# Designing a minibinder against cyanophycinase

Target, cyanophycinase from Thermaceae: MKRNRIVLLGGQILTGEEIEPTEFPELETFRRQAARWEGPENVLVLRNARLENGSYSERLDYLLLKRDAIEALGTGTLSIEGFVSSGLER

Starting binder: RRRRRRLIALVYPKRGNLVIVRFQRDPDDPDRLRVIGFRSSDSDSEESIEELQENRDEILDDFFSDQ

Co-folded model of the target and the binder:
């Protein structure tokens, strides 16, 4: 099941649909260029992602994050009242 | 194909800032990625696109390493 995620990282709000890394079309291209590839377990992949800042908003087809660098992870869509902070489901 | 190139970003912390590096599949070499943009939370020009492209492999290695 795919989930809409809200992620806080470095003062940015990132949203998107979480997918398995194997569903990311460019995964093999990234893998070949990462000589120390040890697996995608520490990577969160968002599809149809959006990066939000007070100054700009950017849409991306795919957004890759390191899970251990995430400050807060929640489920939902971004709205004034829909903001979800760290670790709500864990 | 239907969409010539996908916009893909890596987002990771660097020196207390957030770095966003944007890629597309390299049109001259479909087995590689080309850096097409860079943004840092503290400024828009900490590293040039040329430097990021030269360091692309190192960036990818650091990102996908479990270190």
């Amino acid at each position: 099941m795919k989930r809409n995620r809200i992620v806080l990282l470095g003062g940015q709000i990132l949203t998107g649909e979480e997918i398995e890394p194997t569903e990311f079309p460019e995964l093999e291209t990234f893998r070949r260029q990462a000589a120390r590839w040890e697996g995608p377990e520490n990577v969160l992949v968002l599809r149809n992602a959006r990066l939000e800042n007070g100054s700009y908003s950017e849409r991306l087809d795919y957004l890759l994050l390191k899970r251990d660098a995430i400050e807060a992870l929640g489920t939902g869509t971004l709205s004034i009242e829909g903001f979800v902070s760290s670790g709500l489901e864990r | 194909r239907r969409r010539r190139r996908r916009l893909i970003a890596l987002v990771y912390p660097k020196r207390g800032n957030l770095v966003i590096v944007r890629f597309q599949r390299d049109p001259d070499d479909p087995d590689r990625l080309r850096v097409i943009g860079f943004r840092s939370s503290d400024s828009d020009s900490e590293e040039s696109i040329e430097e990021l492209q030269e360091n692309r492999d190192e960036i990818l290695d650091d990102f996908f390493s479990d270190q």

All structures and outcomes here are computed predictions, untested by experiment.

## Step 1

Do L to V at position 7 and D to N at position 57 improve the binder's fit to the target?

Prediction: No, modelled binding is about unchanged. In the binder's first strand, valine keeps leucine's backbone hydrogen bonds to target D61 and Y62, plausibly because it suits a strand. Helix position 57 only grazes target Q33 either way. The starting design remains the baseline.

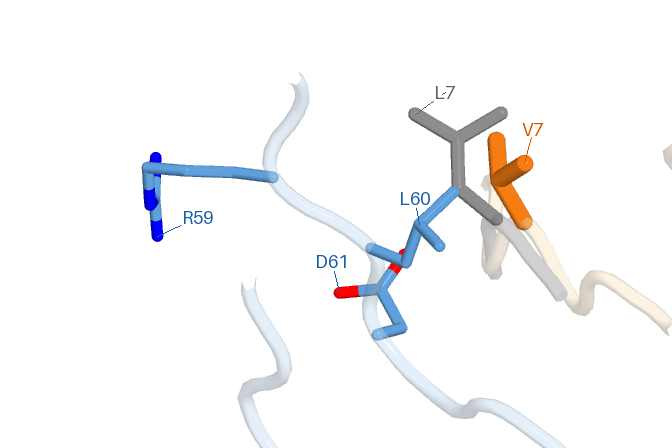
L to V at position 7 beside target R59, L60 and D61, with the old side chain gray, the new orange and the target blue. Here and below, any dashes link polar atoms that lie close in one sampled model; the description keeps to bonds found in a majority of the models.

## Step 2

Are L to M at position 33 and L to I at position 60 neutral for binding?

Prediction: No, they are predicted to help. In the binder's third strand, M33 still rests against target T29 and F30 but trades packing on Q33 for E26, perhaps through its longer, flexible reach. Binder I60, in the helix, keeps leucine's contacts with target F30, Q33 and A34. Neither substitution can be credited alone, and both enter the baseline.

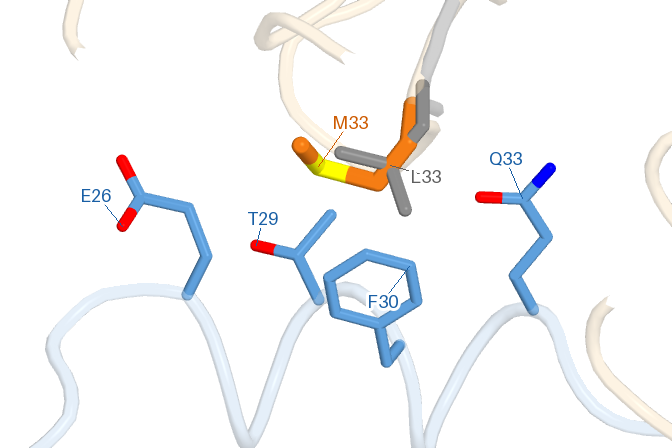
L to M at position 33 among target E26, T29, F30 and Q33.

## Step 3

Where do D to N at position 61 and F to E at position 63 belong: stronger binder, weaker binder or no change?

Prediction: A weaker binder is expected. Binder F63 packs from the helix against target V43, L64, L65 and K66, whereas glutamate only brushes K66. Replacing the ring with a charge on this largely nonpolar patch probably outweighs binder N61's added hydrogen bonds to the target backbone at Q33 and R36. The baseline stands.

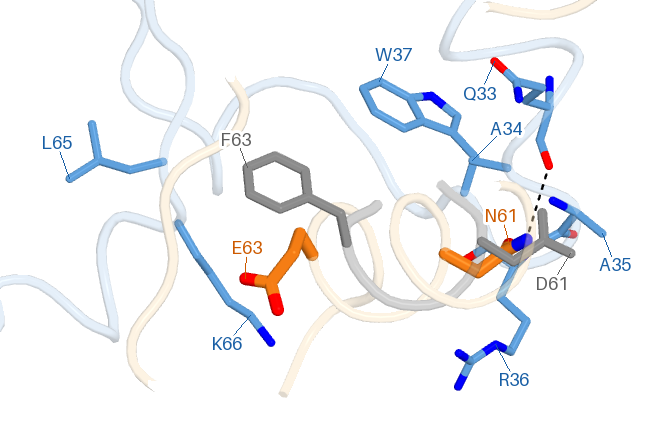
D to N at position 61 and F to E at position 63, near target Q33 through W37, L65 and K66.

## Step 4

What is the verdict on F to Q at position 23 and F to K at position 64: tighter, looser or the same?

Prediction: Far looser in the model, so both are dropped. Binder F23 lies against target F30, and binder F64 against target F30, W37, V43 and L64. The variant cannot be placed reliably, but polar replacements probably suit this hydrophobic cluster poorly.

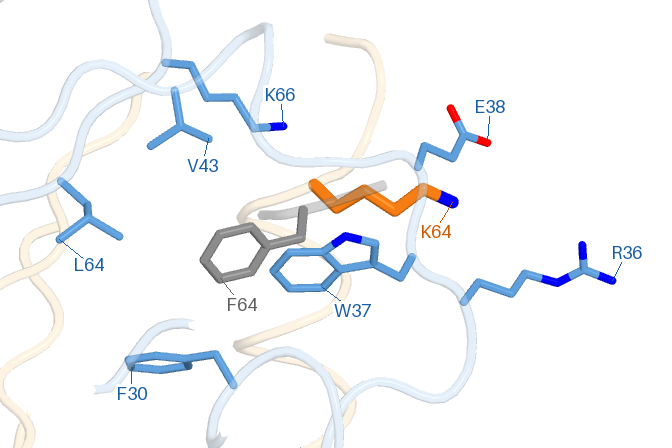
F to K at position 64, overlaid on the baseline pose near target F30, W37, V43 and L64.

## Step 5

Does the binder gain or lose affinity with I to L at position 8 and D to A at position 66?

Prediction: It loses predicted affinity. Like isoleucine, binder L8 touches target F24, E26, F30 and Y62, though leucine may favor the strand less. In the binder's tail, A66 gives up a hydrogen bond to target N42 and rests on E38. Either could matter, and neither is kept.

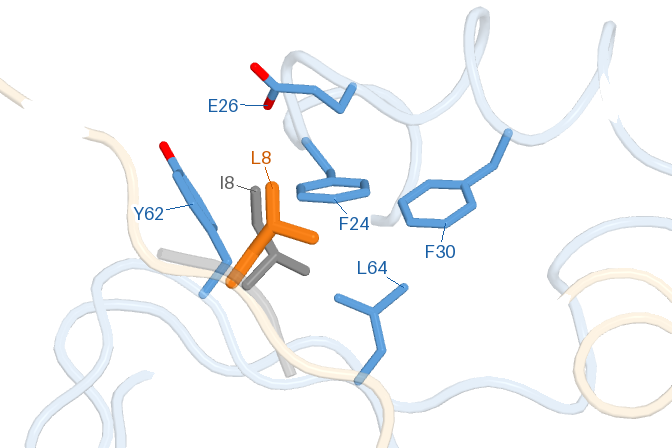
I to L at position 8 among target F24, E26, F30 and Y62.

## Step 6

Do L to M at position 10 and R to Q at position 39 improve complementarity?

Prediction: No, computed binding worsens. Binder L10 packs against target F30 and L64, while methionine finds no lasting contact, possibly because it is more mobile. Binder position 39 exchanges packing on target Y56 for a hydrogen bond to Q12. The baseline is unchanged.

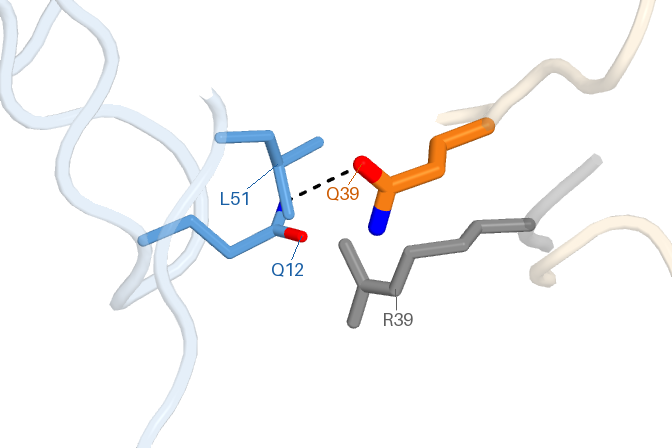
R to Q at position 39 near target Q12 and L51, with the old binder overlaid on the new pose.

## Step 7

Is combining I to F at position 8 with M to I at position 33 neutral?

Prediction: No, it is modelled as detrimental and set aside. Binder F8 keeps the same target neighbors, though its ring may crowd them. Binder I33 retains target T29 and F30 but loses E26 and the backbone hydrogen bond to Q33, suggesting that a shorter, branched residue fits less well.

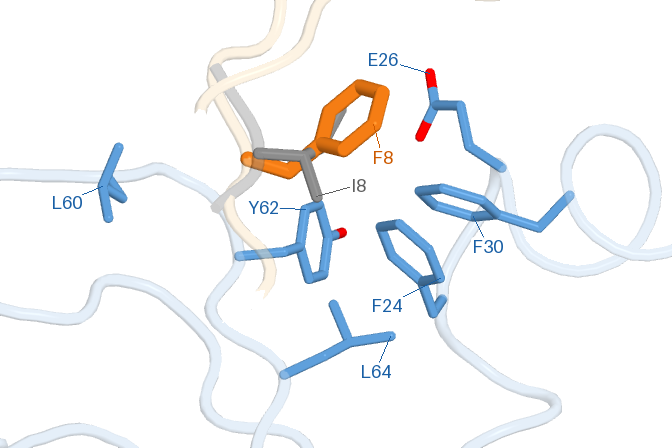
I to F at position 8 among target F24, E26, F30 and Y62.

## Step 8

Which bin fits L to P at position 10 with R to Y at position 56: stronger, weaker or no change?

Prediction: Much weaker by computation, so the baseline stays. No dependable complex emerges. Proline lacks a backbone NH and probably distorts the binder strand that pairs with the target, where leucine touched target F30 and L64. Binder R56 only skimmed target Q33, making it the less likely cause.

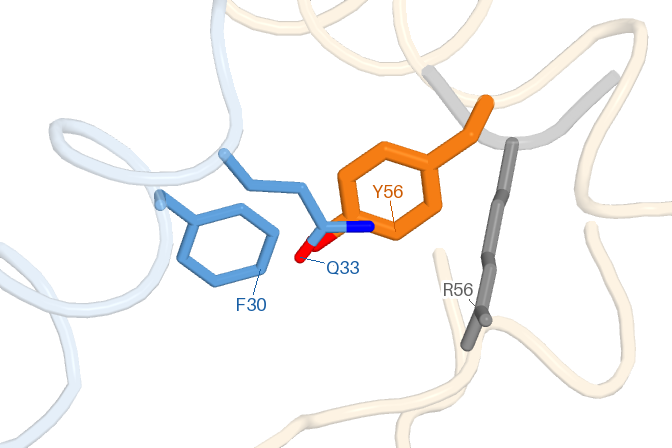
R to Y at position 56, overlaid on the baseline pose near target F30 and Q33.

## Step 9

Is binding tighter, looser or the same with V to I at position 11 and D to S at position 61?

Prediction: Tighter, as modelled. Binder I11 keeps its backbone pairing with target L64 and extends its packing from L63 to L9, L14 and L65, so the extra carbon plausibly fills a leucine-lined space. Binder S61 hydrogen bonds to the target backbone at R36 as well as A35, and binder E58 gains a salt bridge to target R36. Both substitutions join the baseline.

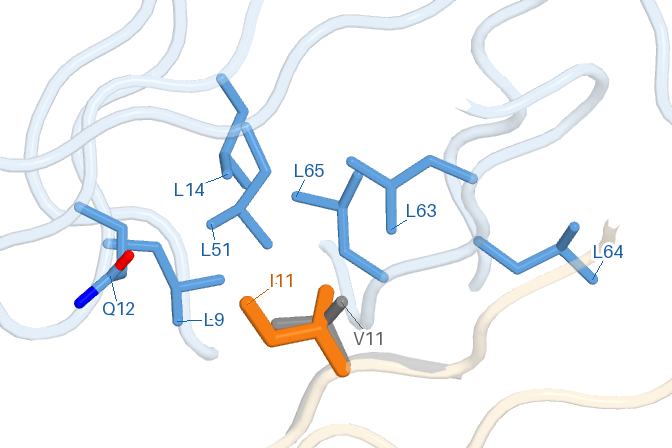
V to I at position 11 among target L9, L14, L63 and L65.

## Step 10

Is affinity gained or lost with L to Y at position 7 and I to W at position 8?

Prediction: Predicted affinity falls sharply. Binder Y7 loses target L60 and part of its backbone pairing with target D61, while binder W8 loses target F30. Binder R6 also loses its salt bridge to target E26. Adjacent bulky rings may unseat this end of the strand. Neither is retained.

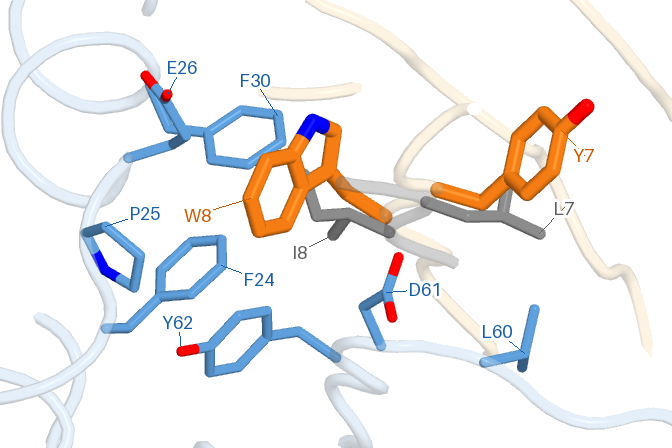
L to Y at position 7 and I to W at position 8, near target F24, F30, L60 and Y62.

## Step 11

Do S to P at position 43 and Q to N at position 53 improve binding?

Prediction: Yes, modelled binding improves, and both pass into the baseline. The contacts do not explain it: neither position steadily touches the target before or after, and binder L10 even loses target F30. Proline might stiffen its loop.

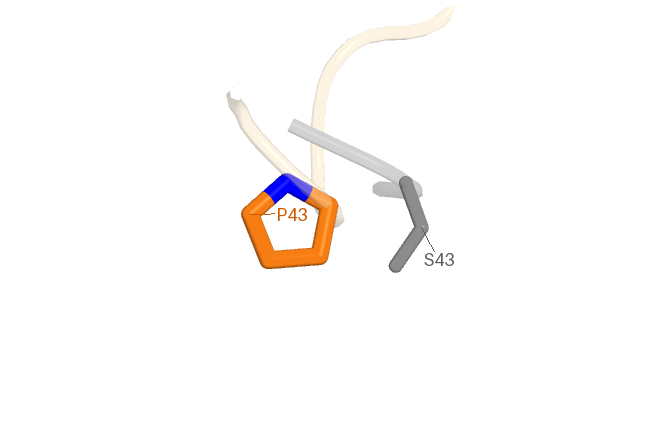
S to P at position 43, with no target residue close enough to draw.

## Step 12

Are R to P at position 6 and Y to F at position 12 neutral?

Prediction: No, they are expected to hurt. In the loop before the binder's first strand, proline keeps target D61 and Y62 but loses P25 and the salt bridge to E26, a likely cost. Binder position 12 loses only a faint contact with target K66. The baseline holds.

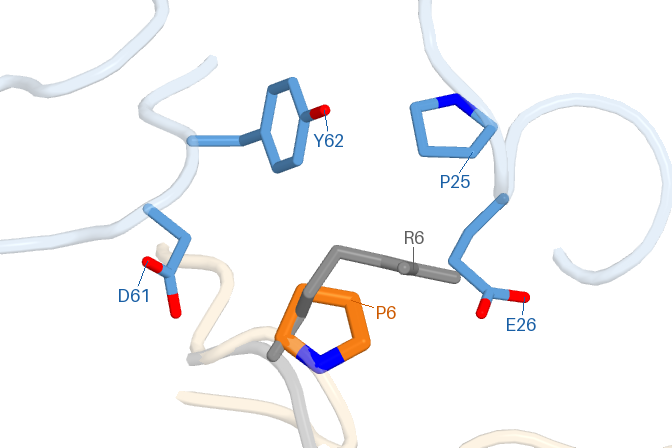
R to P at position 6 beside target P25, E26, D61 and Y62.

## Step 13

How should L to H at position 7 with R to L at position 39 be sorted: stronger, weaker or no change?

Prediction: Far weaker in the model, and discarded. Binder H7 keeps the backbone hydrogen bonds but loses target L60, and binder I11 loses target L9 and L65. Binder L39 still touches target Y56. A polar ring may sit poorly at position 7, though its effect is not isolated.

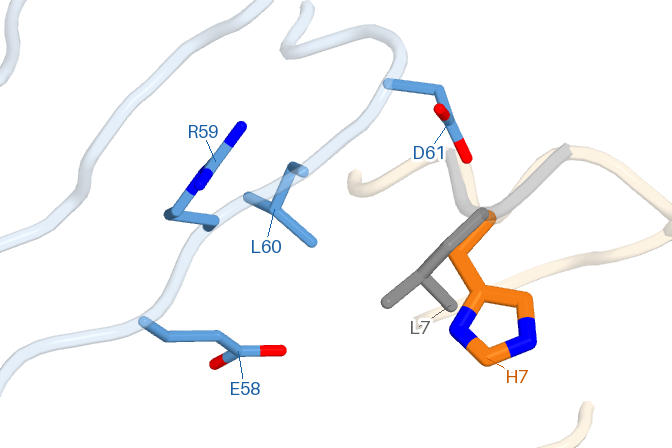
L to H at position 7 beside target E58 through D61.

## Step 14

What is the verdict on R to H at position 39 and E to W at position 58: tighter, looser or the same?

Prediction: About the same computed binding, so the baseline stays. Binder H39 loses target Y56, hinting that this contact is dispensable. Binder W58 replaces a salt bridge to target R36 with packing on A35 and R36, which may compensate.

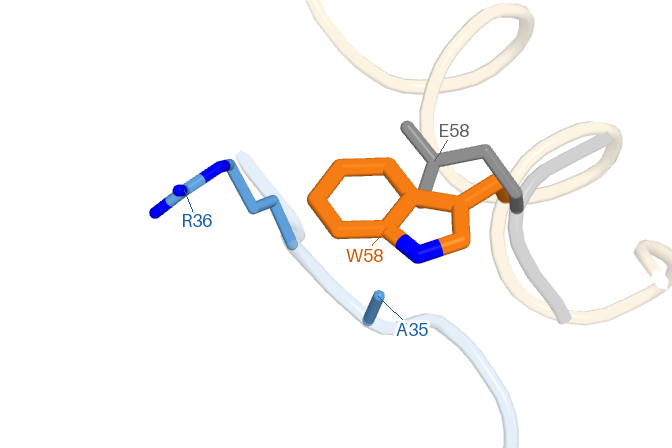
E to W at position 58 beside target A35 and R36.

## Step 15

Does the variant with L to S at position 18 and S to R at position 61 gain or lose affinity?

Prediction: It loses modelled affinity and is not adopted. In the binder's second strand, S18 hydrogen bonds to target G10 and Q12 but gives up nonpolar contact with L9. Binder R61 bonds to the target backbone at A34 instead of A35 and R36. Binder E58 and D62 lose their salt bridges to target R36, which the added positive charge may repel.

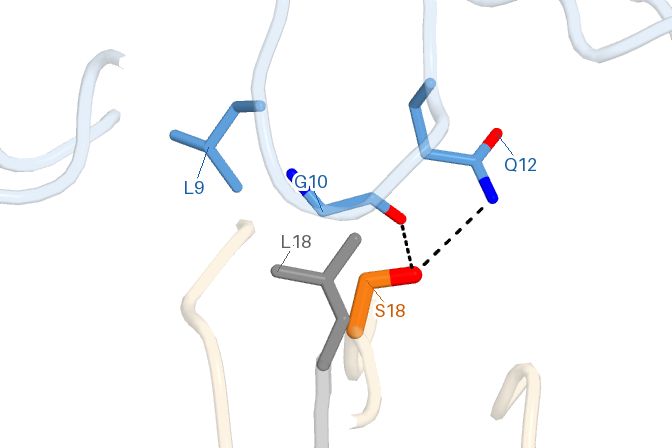
L to S at position 18 beside target L9, G10 and Q12.

## Step 16

Do R to I at position 4 and A to S at position 9 improve the fit?

Prediction: No, predicted binding worsens greatly, and both are dropped. The binder sits differently, with neither new residue in steady contact. Gone are binder R4's salt bridge to target D61, and binder A9's packing on target L60 and backbone pairing with Y62 and L64. Either substitution might dislodge the strand.

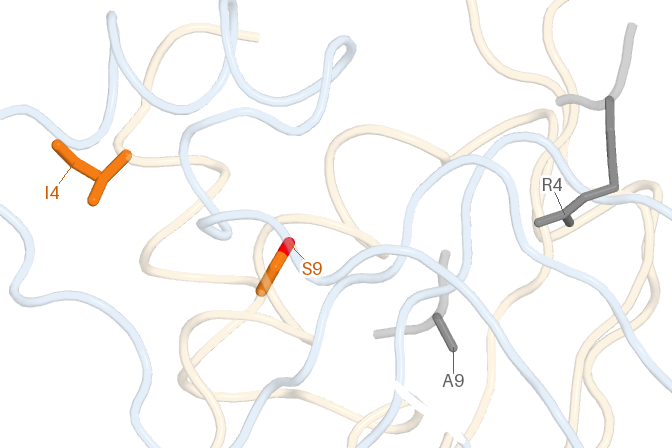
R to I at position 4 and A to S at position 9, with the old binder overlaid on the new pose and no target residue near enough to draw.

## Step 17

Is pairing L to Y at position 7 with D to W at position 62 neutral?

Prediction: No, it is computed to be strongly detrimental. Binder W62 leans on target K66 but forfeits the salt bridge to R36. Binder Y7 keeps leucine's contacts this time, so the contacts hardly explain so large a drop. The baseline stands.

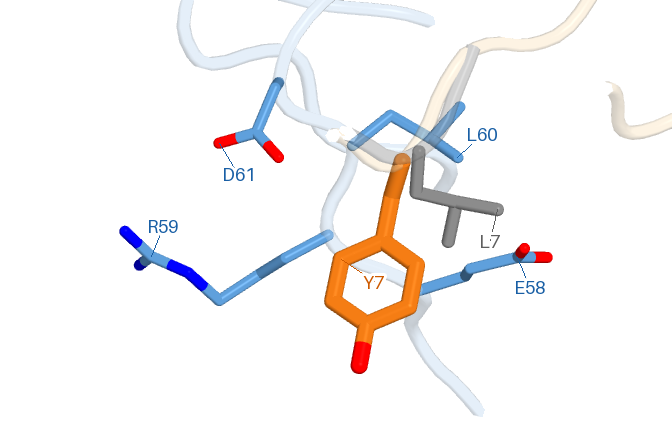
L to Y at position 7 beside target E58 through D61.

## Step 18

Do R to W at position 6 and F to L at position 64 give a stronger binder, a weaker one or no change?

Prediction: A weaker one is expected, so neither is kept. Binder W6 cannot form arginine's salt bridge to target E26. Binder L64 keeps target F30 and W37 and adds A34, but loses target L27, V43 and L64, probably because it underfills the ring's space.

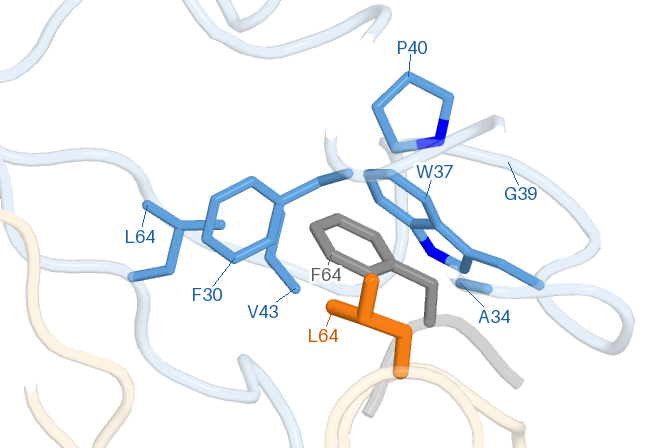
F to L at position 64 among target F30, A34, W37, V43 and L64.

## Step 19

Is binding tighter, looser or the same with E to K at position 58 and F to G at position 63?

Prediction: Looser in the model, leaving the baseline intact. Binder K58 loses the salt bridge to target R36. Binder G63 scarcely reaches target V43 and K66 and may destabilize the helix. Since step 14 tolerates losing that bridge, the missing ring is the likelier cause.

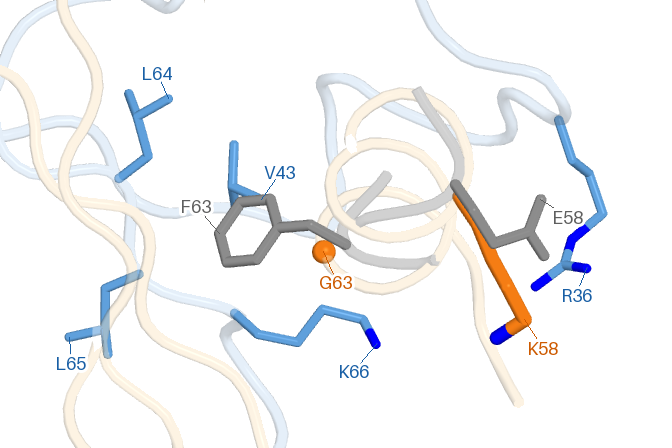
E to K at position 58 and F to G at position 63, near target R36, V43 and L64 through K66.

## What this target wants

The best design comes from step 11, carries the substitutions of steps 2, 9 and 11, and is predicted to bind far better than the start, with a confidently modelled interface.

Final binder: RRRRRRLIALIYPKRGNLVIVRFQRDPDDPDRMRVIGFRSSDPDSEESIEELNENRDEIISDFFSDQ

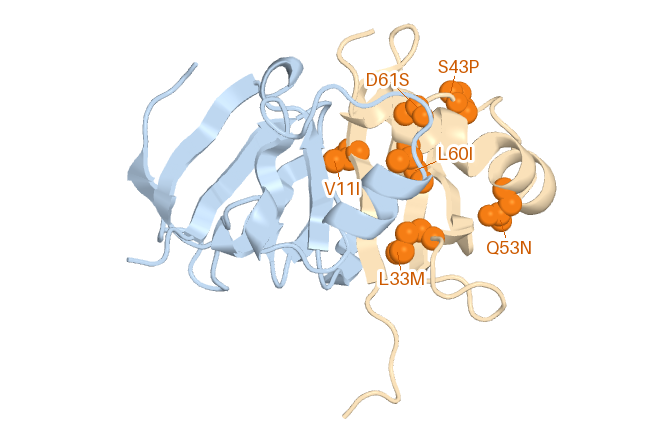
The final complex, with the target pale blue, the binder pale orange and side chains that differ from the start as orange spheres.

Substitutions came in pairs, so preferences at single positions are inferred. The predictions favor a binder strand, positions 7 to 11, that pairs with the target backbone at D61, Y62 and L64. Its side chains are best kept aliphatic: leucine or valine at 7, isoleucine at 8 and 11, alanine at 9 and leucine at 10.

They also favor hydrophobic cover around target F30, W37, V43 and L64, supplied by binder F23, M33, I60, F63 and F64, with binder L18 against target L9. At the edges, binder R4 and R6 meet target D61 and E26, while a small polar residue at 61 and an acid at 62 suit target R36.

The predictions disfavor rings at binder positions 7 and 8, proline within the pairing strand, smaller or charged replacements for F63 and F64, and removal of the arginines at 4 and 6.